User: A tryptophan near the start of this target's chain sits exposed in the site where a small helical binder is modelled to dock, with a phenylalanine close by. The target is a GIY-YIG domain-containing protein from Dehalococcoidia, and the binder is a 90-residue minibinder. Here are the starting sequences.
Target: MEWCQIEWKGYYPISTNLTIPSSVNGSGIYAIYEGSGRTPQKLLYIGETYQQTFSQRLKQHQRQWLYKIDTKLLVAFGQVNLPKGTRISIERILDIESCFIYELRPPYNNMSKNGHCGRDFLIFNLGKIGVMNKVICADNKLIKLIKASNK
Starting binder: MSKEELQDLLEELLKFARFHLENFKDYLERAREEGDFDDEELELRVEAGRFMYKLLSVVEKELKSYGEEDGDLVIEAEEIKEEFLRVLRQ

The two are predicted to dock like this:
């Protein structure tokens, strides 16, 4: 099991020229919400941005499903913070994304029928977390240990 | 869990606990310098730190049952927990 902290920046209205804010390191995850004004109300999608791929992914979303939604669309960008000495990698970003999708089940993500495949992360969501859980944990051993301690 | 599994878990928890503590200190410093506290973000960071404190305490308790109360990992966990409480009192 590994650990990370996600610092969320948002909420940005979706537009064709929306880019990753400079305050996010460009290797992270993003969350697309349905909302009202600048207030997220429903999580629709979790995605990853390794390197500078967000604009390409947004164009794909717009062609595939975003055009069907008549309400306000918002995005938040999650900066992935790892412990010192732990390197950001595509494999880690994909594993983190999978933890979010498994736990949150956004309607526009294709969830694996076999569940979460990859390493487990204990994830602390900080900043503009929308309607997401504050903590995401798929590690059953840790969950059992915490429950036993609470009696 | 075996003693070795608990030691491995505590070692990993300590890496993240240090990381969180340093980020919390950095957040507080930035918020004070800018004079702009976001109460919701502060609350989330405090809650994460308290959860971390609890996790360290749970694993320490299990390790102490194996006679590891004076181990380096347990000592380090106590130091981080004390530092977190000191930071909260600011």
């Amino acid at each position: 099991m590994e650990w990370c902290q996600i610092e969320w920046k948002g909420y940005y209205p979706i537009s064709t020229n929306l880019t990753i804010p400079s305050s996010v390191n460009g290797s992270g995850i993003y969350a697309i919400y349905e909302g009202s004004g600048r207030t997220p109300q429903k999580l629709l999608y979790i995605g990853e941005t390794y390197q500078q791929t967000f604009s390409q992914r947004l164009k794909q979303h717009q062609r595939q499903w975003l055009y069907k939604i008549d309400t306000k669309l918002l995005v938040a960008f999650g900066q992935v913070n790892l412990p010192k000495g732990t390197r950001i990698s595509i494999e880690r970003i994909l594993d983190i994304e999978s933890c979010f999708i498994y736990e949150l089940r956004p309607p526009y993500n294709n969830m694996s029928k076999n569940g979460h495949c990859g390493r487990d992360f204990l994830i602390f969501n900080l900043g503009k977390i929308g309607v997401m859980n504050k903590v995401i944990c798929a590690d059953n051993k840790l969950i059992k240990l915490i429950k036993a301690s609470n009696k | 869990m075996s003693k070795e599994e608990l030691q491995d878990l505590l070692e990993e928890l300590l890496k993240f606990a240090r990381f969180h503590l340093e980020n919390f200190k950095d957040y507080l410093e930035r918020a004070r310098e800018e004079g702009d506290f976001d109460d919701e973000e502060l609350e989330l960071r405090v809650e994460a730190g308290r959860f971390m404190y609890k996790l360290l305490s749970v694993v320490e308790k299990e390790l102490k049952s194996y006679g590891e109360e004076d181990g380096d990992l347990v000592i380090e966990a106590e130091e981080i927990k004390e530092e977190f409480l000191r930071v909260l009192r600011q």
What does the starting interface look like, and how far can it be trusted?

Reply: Every structure and every outcome discussed here is computed, not measured, so whether any of these designs really binds is unknown. In the model, two binder helices lie across the site. Phe16, Leu13, Met52 and Leu55 of the binder touch the target's Trp3, while Phe16, Ala48, Phe51 and Met52 touch its Phe124. Charged pairs surround this greasy middle: binder Glu5 with target Lys141, Asp38 with Lys128, Arg45 with Glu7, and Glu47 with Lys134.

User: Take Arg45Gln first, in the binder's second helix. Would one anticipate this variant to bind the target less well than the incumbent, which for now is the starting design?

Reply: Yes, weaker binding is predicted, by a plain margin, and the incumbent stays. Arg45 forms a salt bridge with the target's Glu7 and also lies against its Leu126. Gln45 has no reliably placed contacts to compare. A likely reason is that glutamine carries no charge to pair with Glu7.

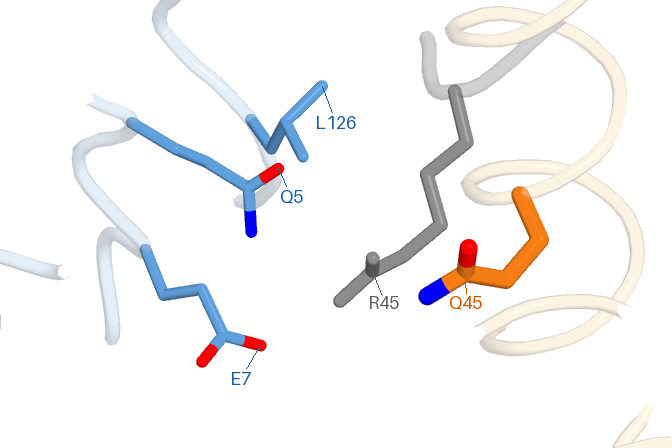
Close-up of Arg45Gln, with the old side chain in gray, the new one in orange and the target's Gln5, Glu7 and Leu126 in blue. Only one of the repeated predictions is pictured each time, with dashes for its possible hydrogen bonds; the text goes by what most predictions agree on, which may be fewer bonds.

User: The next step is Leu9Tyr, in the first helix. How does this variant bind compared with the incumbent?

Reply: It is predicted to bind much more tightly, so Tyr9 is carried forward. Leu9 makes only marginal contact with the target's Met1 and Leu145. Tyr9 rests against Met1, Asp139 and Leu142 and hydrogen-bonds to Asp139. Tyrosine probably suits this spot because its ring can cover the apolar neighbors while its hydroxyl meets a polar one.

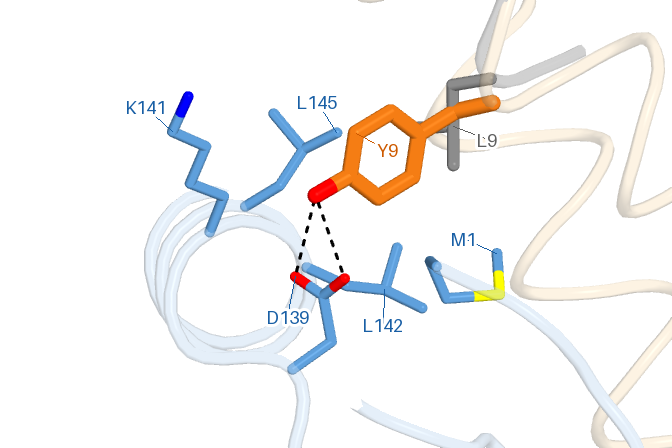
Close-up of Leu9Tyr with the target's Met1, Asp139, Lys141, Leu142 and Leu145.

User: Now two edits together on the Tyr9 design: Lys15Ile in the first helix and Met52Tyr in the second. Is the pair positive, negative or null for affinity?

Reply: Negative, most likely, and strongly so; the incumbent is kept. Before the edits, Lys15 has only slight contact with the target's Trp3, while Met52 sits on Phe124. Neither new side chain is placed dependably, so the contacts can't explain the predicted drop, and the pair doesn't show which edit is responsible.

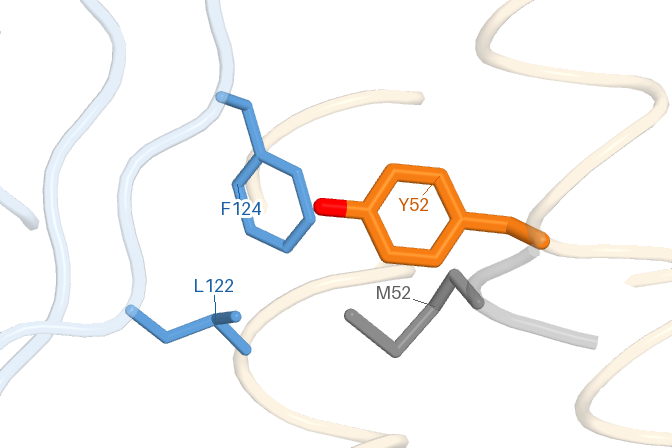
Close-up of Met52Tyr with the target's Leu122 and Phe124.

User: Ala48Asp puts a charge in the middle of the second helix. Does it weaken the interaction between binder and target?

Reply: Yes, the interaction is predicted to weaken, by a plain margin, and Ala48 stays. Ala48 lies against the target's Phe124. Asp48 instead touches Leu126, hydrogen-bonds to the backbone of Gly127 and forms a salt bridge with Lys134. The binder shifts as well, and Tyr9 and Leu13 both lose Met1. The new polar bonds apparently don't repay the cost of placing a charge in a largely apolar patch.

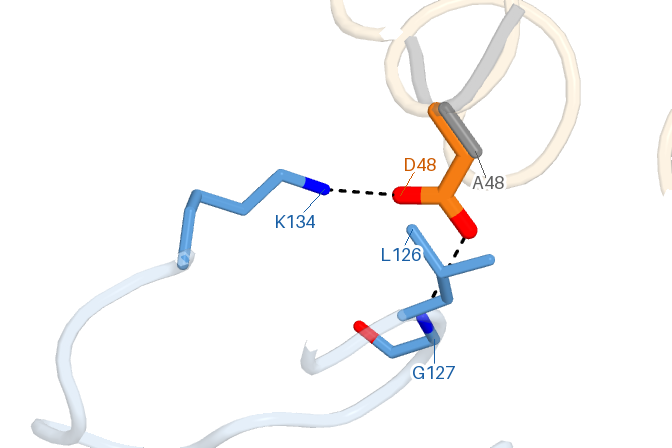
Close-up of Ala48Asp, the old binder laid onto the new pose, with the target's Leu126, Gly127 and Lys134.

User: Phe19Leu trims an aromatic side chain in the first helix. Is this variant expected to bind less well than the incumbent?

Reply: Yes, much weaker binding is predicted, so Phe19 remains. In the incumbent it lies against the target's Trp3 and Gln5. The model gives no trustworthy position for Leu19, but leucine is smaller and lacks the aromatic ring, which may leave this edge of the site poorly covered.

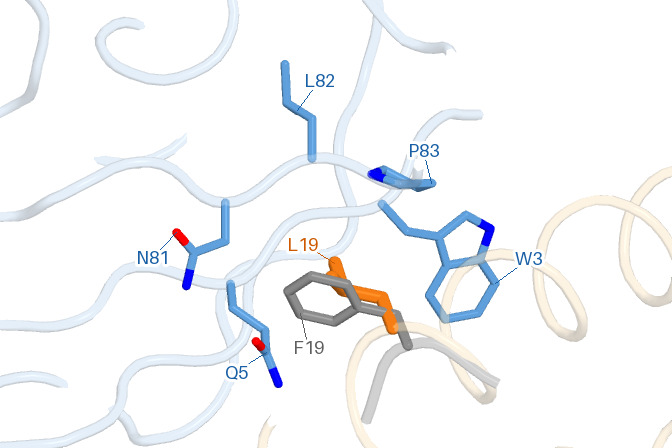
Close-up of Phe19Leu with the target's Trp3, Gln5, Asn81, Leu82 and Pro83.

User: Back to position 45, this time with the charge preserved: Arg45Lys. How does it bind compared with the incumbent?

Reply: Much more weakly, according to the predictions, and Arg45 is retained. Lys45 keeps the salt bridge with the target's Glu7 but loses Arg45's contact with Leu126. Elsewhere, Tyr9 no longer rests against Asp139 and Leu13 no longer touches Met1. Charge alone therefore seems insufficient here; arginine's larger side chain may matter because it also covers Leu126.

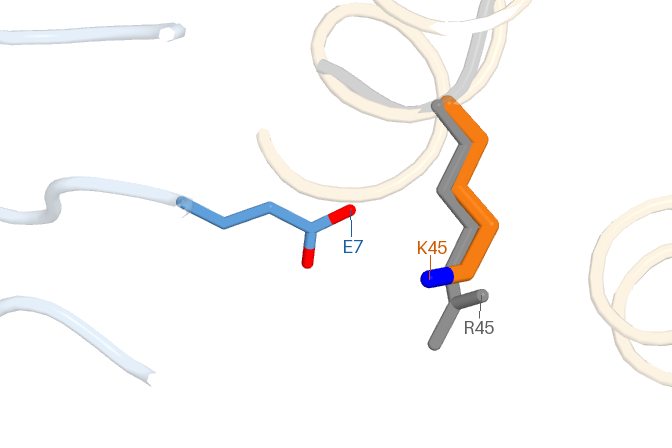
Close-up of Arg45Lys, the old binder laid onto the new pose, with the target's Glu7.

User: Leu44Ile swaps one apolar side chain for its isomer in the second helix. Positive, negative or null for affinity?

Reply: Positive, most likely, and by a large margin, so Ile44 joins Tyr9 in the incumbent. Both versions touch the target's Leu126, Ile129 and Lys134, so the direct contacts don't account for the predicted gain. Other changes accompany it: Tyr9 now also touches Lys141, Glu12 hydrogen-bonds to Trp3, and Phe16 reaches Cys4. These may contribute, but the cause remains uncertain.

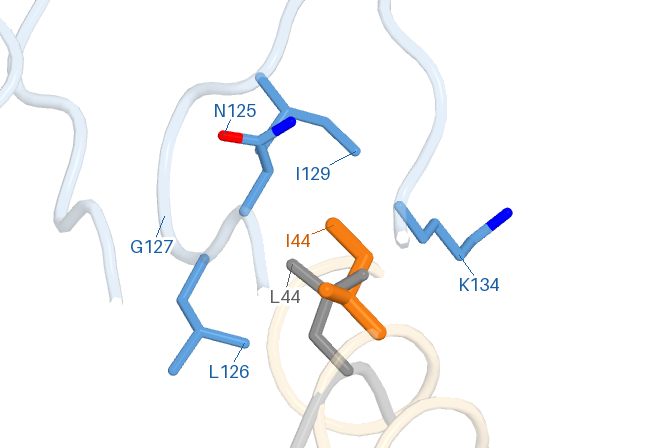
Close-up of Leu44Ile with the target's Asn125, Leu126, Gly127, Ile129 and Lys134.

User: On this new incumbent, Ala48Asp is tried again. Does it weaken the interaction?

Reply: Yes, the predicted weakening is large, and Ala48 stays. Asp48 again gives up the target's Phe124 for Leu126, the Gly127 backbone and a salt bridge with Lys134. The pose moves too, costing Tyr9 its packing against Asp139 and Lys141. As before, the likely problem is a charge in mostly apolar surroundings.

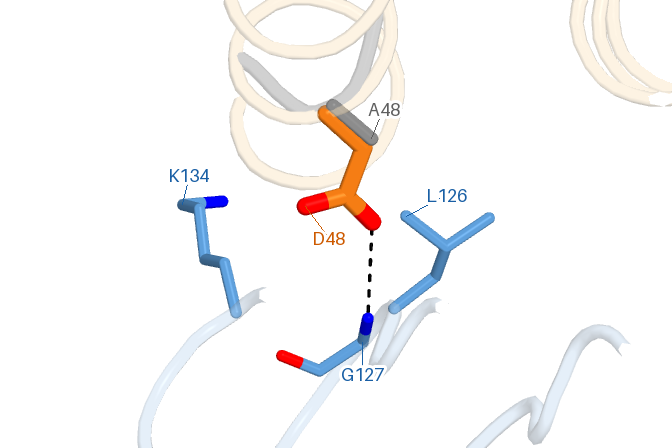
Close-up of Ala48Asp on the Ile44 design, the old binder laid onto the new pose, with the target's Leu126, Gly127 and Lys134.

User: Glu12Met replaces an acidic residue in the first helix with an apolar one. Would this variant be expected to bind less well than the incumbent?

Reply: Yes, much weaker binding is predicted, and Glu12 is kept. Glu12 touches the target's Met1 and Trp3 and hydrogen-bonds to Trp3. Met12 keeps both neighbors and adds Leu122, but it can't replace that side chain's polar bond, which is a plausible reason for the loss.

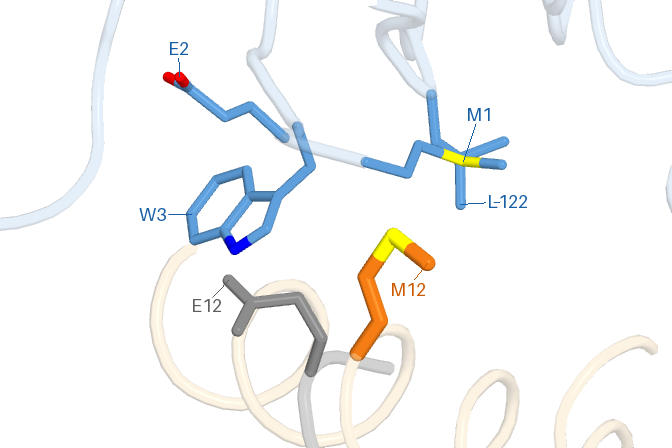
Close-up of Glu12Met with the target's Met1, Glu2, Trp3 and Leu122.

User: The following step pairs Phe16Trp in the first helix with Lys61Asn near the end of the second. How does the double variant bind?

Reply: Much more weakly than the incumbent, by prediction, so neither edit is adopted. Phe16 touches the target's Trp3, Cys4, Leu122 and Phe124; Trp16 keeps only Trp3 and Phe124. Glu12 also loses its hydrogen bond to Trp3. The bulkier ring may fit poorly, but the edits aren't separated, even though position 61 has no steady target contact in either version.

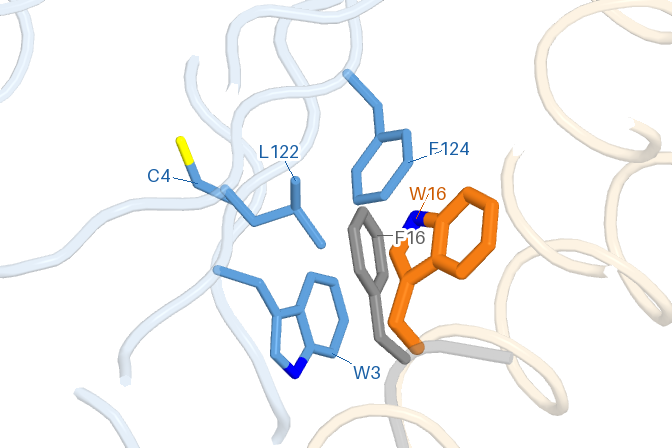
Close-up of Phe16Trp with the target's Trp3, Cys4, Leu122 and Phe124.

User: Tyr9Glu tests the residue adopted earlier. Positive, negative or null?

Reply: Negative, most likely, by a plain margin; Tyr9 stays. Tyr9 touches the target's Met1, Asp139, Lys141 and Leu142 and hydrogen-bonds to Asp139. Glu9 keeps only Lys141 and sits near Asp139, where two negative charges would be expected to repel each other.

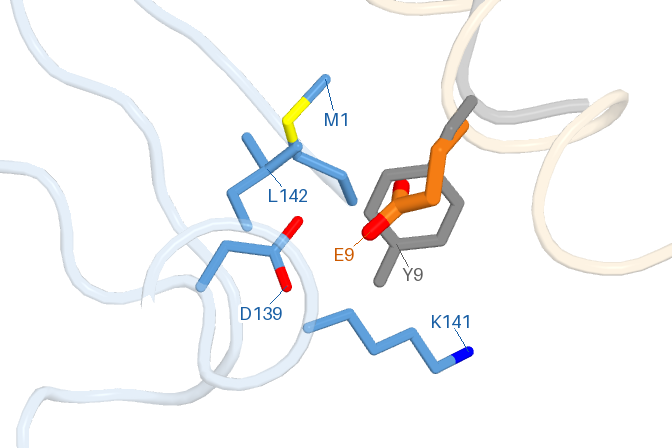
Close-up of Tyr9Glu with the target's Met1, Asp139, Lys141 and Leu142.

User: Tyr9Phe and Ala48Asp now come together. Does the pair weaken the interaction?

Reply: Yes, a large weakening is predicted, and the incumbent is unchanged. Phe9 lacks the hydroxyl, loses the hydrogen bond to the target's Asp139 and turns to Trp3, Leu122 and Leu145. Asp48 repeats its earlier contacts, and the pose shifts. Since Ala48Asp alone is already predicted to be harmful on this incumbent, the share due to Tyr9Phe can't be judged.

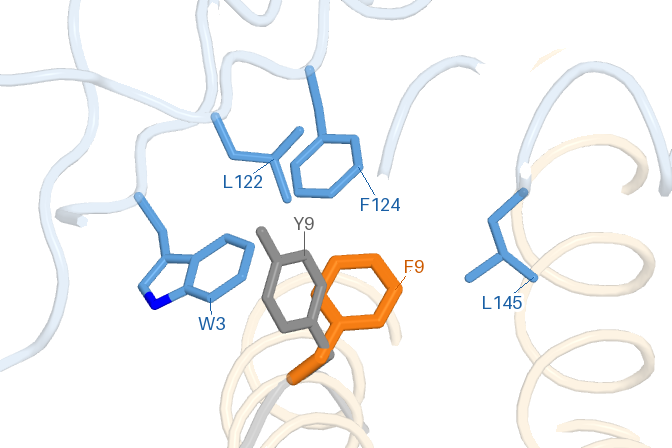
Close-up of Tyr9Phe, the old binder laid onto the new pose, with the target's Trp3, Leu122, Phe124 and Leu145.

User: Another pair: His20Asn in the first helix and Val58Ile in the second. Is this variant expected to bind less well than the incumbent?

Reply: No; better binding is predicted, by a plain margin, and both edits are carried forward. Asn20 keeps His20's contact with the target's Phe124. Ile58 keeps Leu145 and Ser149 and adds Ile146, as a slightly larger apolar side chain might. Binder Asn23 also gains a hydrogen bond to Glu7. The edits came together, so neither can claim the gain.

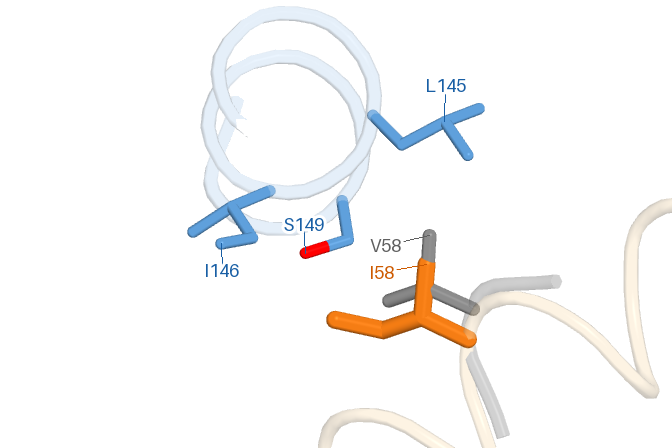
Close-up of Val58Ile with the target's Leu145, Ile146 and Ser149.

User: With Asn20 and Ile58 in place, Ala48Asp returns. How does it bind compared with the incumbent?

Reply: Much more weakly, the predictions say, so Ala48 is retained. This time Asp48 keeps the target's Phe124 while adding Leu126 and a salt bridge with Lys134. Tyr9 no longer rests against Asp139, and both Glu12 and Leu13 lose Met1. Even with Phe124 still covered, a charge beside these apolar residues looks costly.

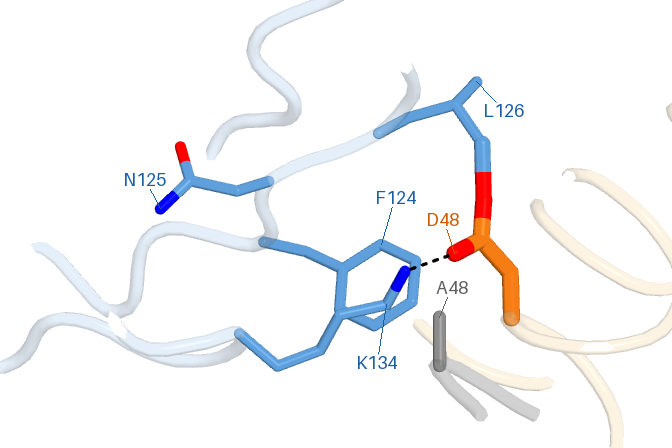
Close-up of Ala48Asp on the Asn20 and Ile58 design, with the target's Phe124, Asn125, Leu126 and Lys134.

User: What of Glu12Met together with Met52Val: positive, negative or null?

Reply: Negative, most likely, and strongly; neither edit is kept. Met12 touches the target's Met1, Trp3 and Leu122 but loses Glu12's hydrogen bond to Trp3. Val52, a shorter side chain, has no steady contact where Met52 touched Phe124. Both losses could matter, and the pair can't apportion them.

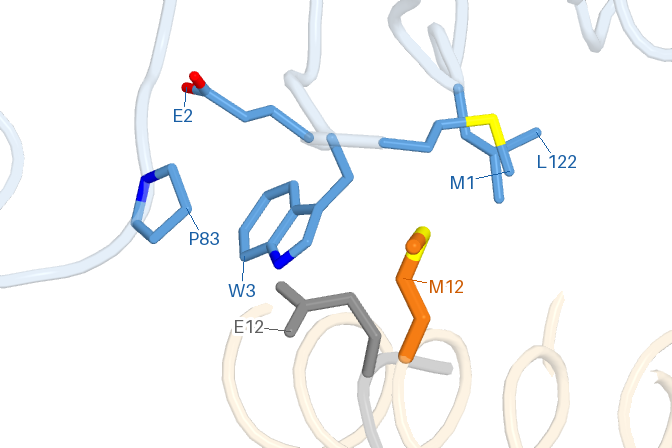
Close-up of Glu12Met with the target's Met1, Glu2, Trp3, Pro83 and Leu122.

User: And Glu12Met with Lys15Asp, both in the first helix: does this pair weaken the interaction?

Reply: Yes, it is predicted to weaken it greatly, and the incumbent stands. Met12 retains only the target's Trp3, losing Met1 and the hydrogen bond. Asp15 does gain contact and a hydrogen bond with Trp3, where Lys15 had little. That gain evidently doesn't rescue the pair, though the effect of Lys15Asp alone is unknown.

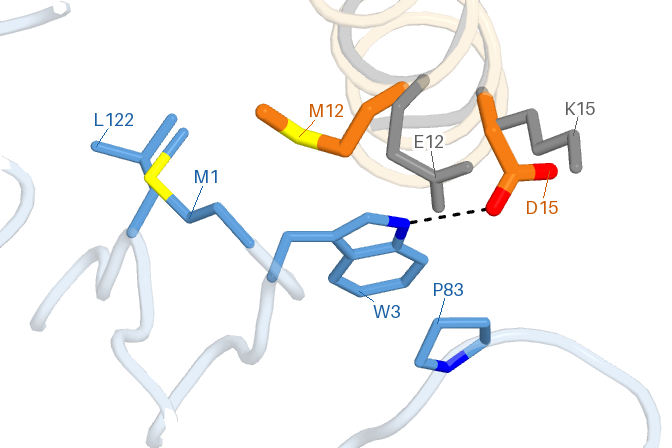
Close-up of Glu12Met and Lys15Asp with the target's Met1, Trp3, Pro83 and Leu122.

User: Which design is best overall, then?

Reply: The best is the incumbent carrying Leu9Tyr, His20Asn, Leu44Ile and Val58Ile, predicted to bind far better than the starting design.
Final binder: MSKEELQDYLEELLKFARFNLENFKDYLERAREEGDFDDEELEIRVEAGRFMYKLLSIVEKELKSYGEEDGDLVIEAEEIKEEFLRVLRQ

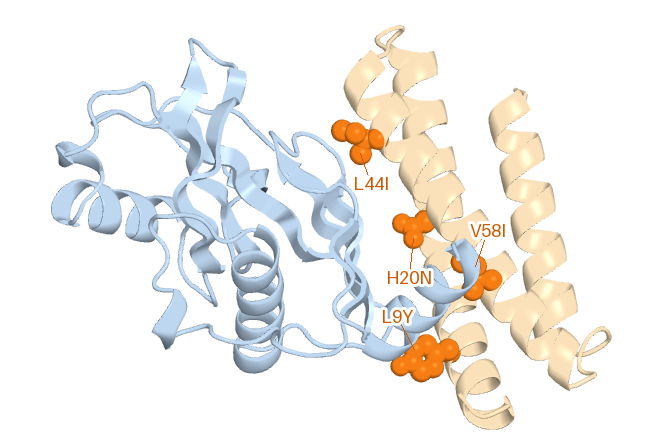
The whole final complex, target in pale blue and binder in pale orange, with the side chains that differ from the start shown as orange spheres.

User: What does this target want from a binder?

Reply: The predictions favor an apolar, partly aromatic core edged with well-matched polar groups. In the first helix, they favor Tyr9, which combines a ring with a hydrogen bond to the target's Asp139; an acid there is disfavored. Glu12 is preferred over methionine, plausibly for its bond to Trp3. Phe19 is preferred over leucine beside Trp3 and Gln5. Phe16 covers Trp3 and Phe124, though tryptophan there was tried only alongside another edit.

In the second helix, position 45 favors arginine, which both pairs with Glu7 and covers Leu126; glutamine and lysine each fall short. Position 48 favors a small apolar residue by Phe124, and aspartate is disfavored on every background tried, despite its salt bridge with Lys134. Ile44 is favored over leucine for reasons the contacts leave open. Met52 touches Phe124, but its replacements were tested only in pairs. Ile58 and Asn20 are favored as a pair, without separate credit.

The modelled salt bridges from Glu5 to Lys141, Asp38 to Lys128 and Glu47 to Lys134 are sensible to keep, though no edit tests them. Above all, the predictions warn against putting a charge into the apolar center, or trading away a polar bond at its edge merely for more greasy contact.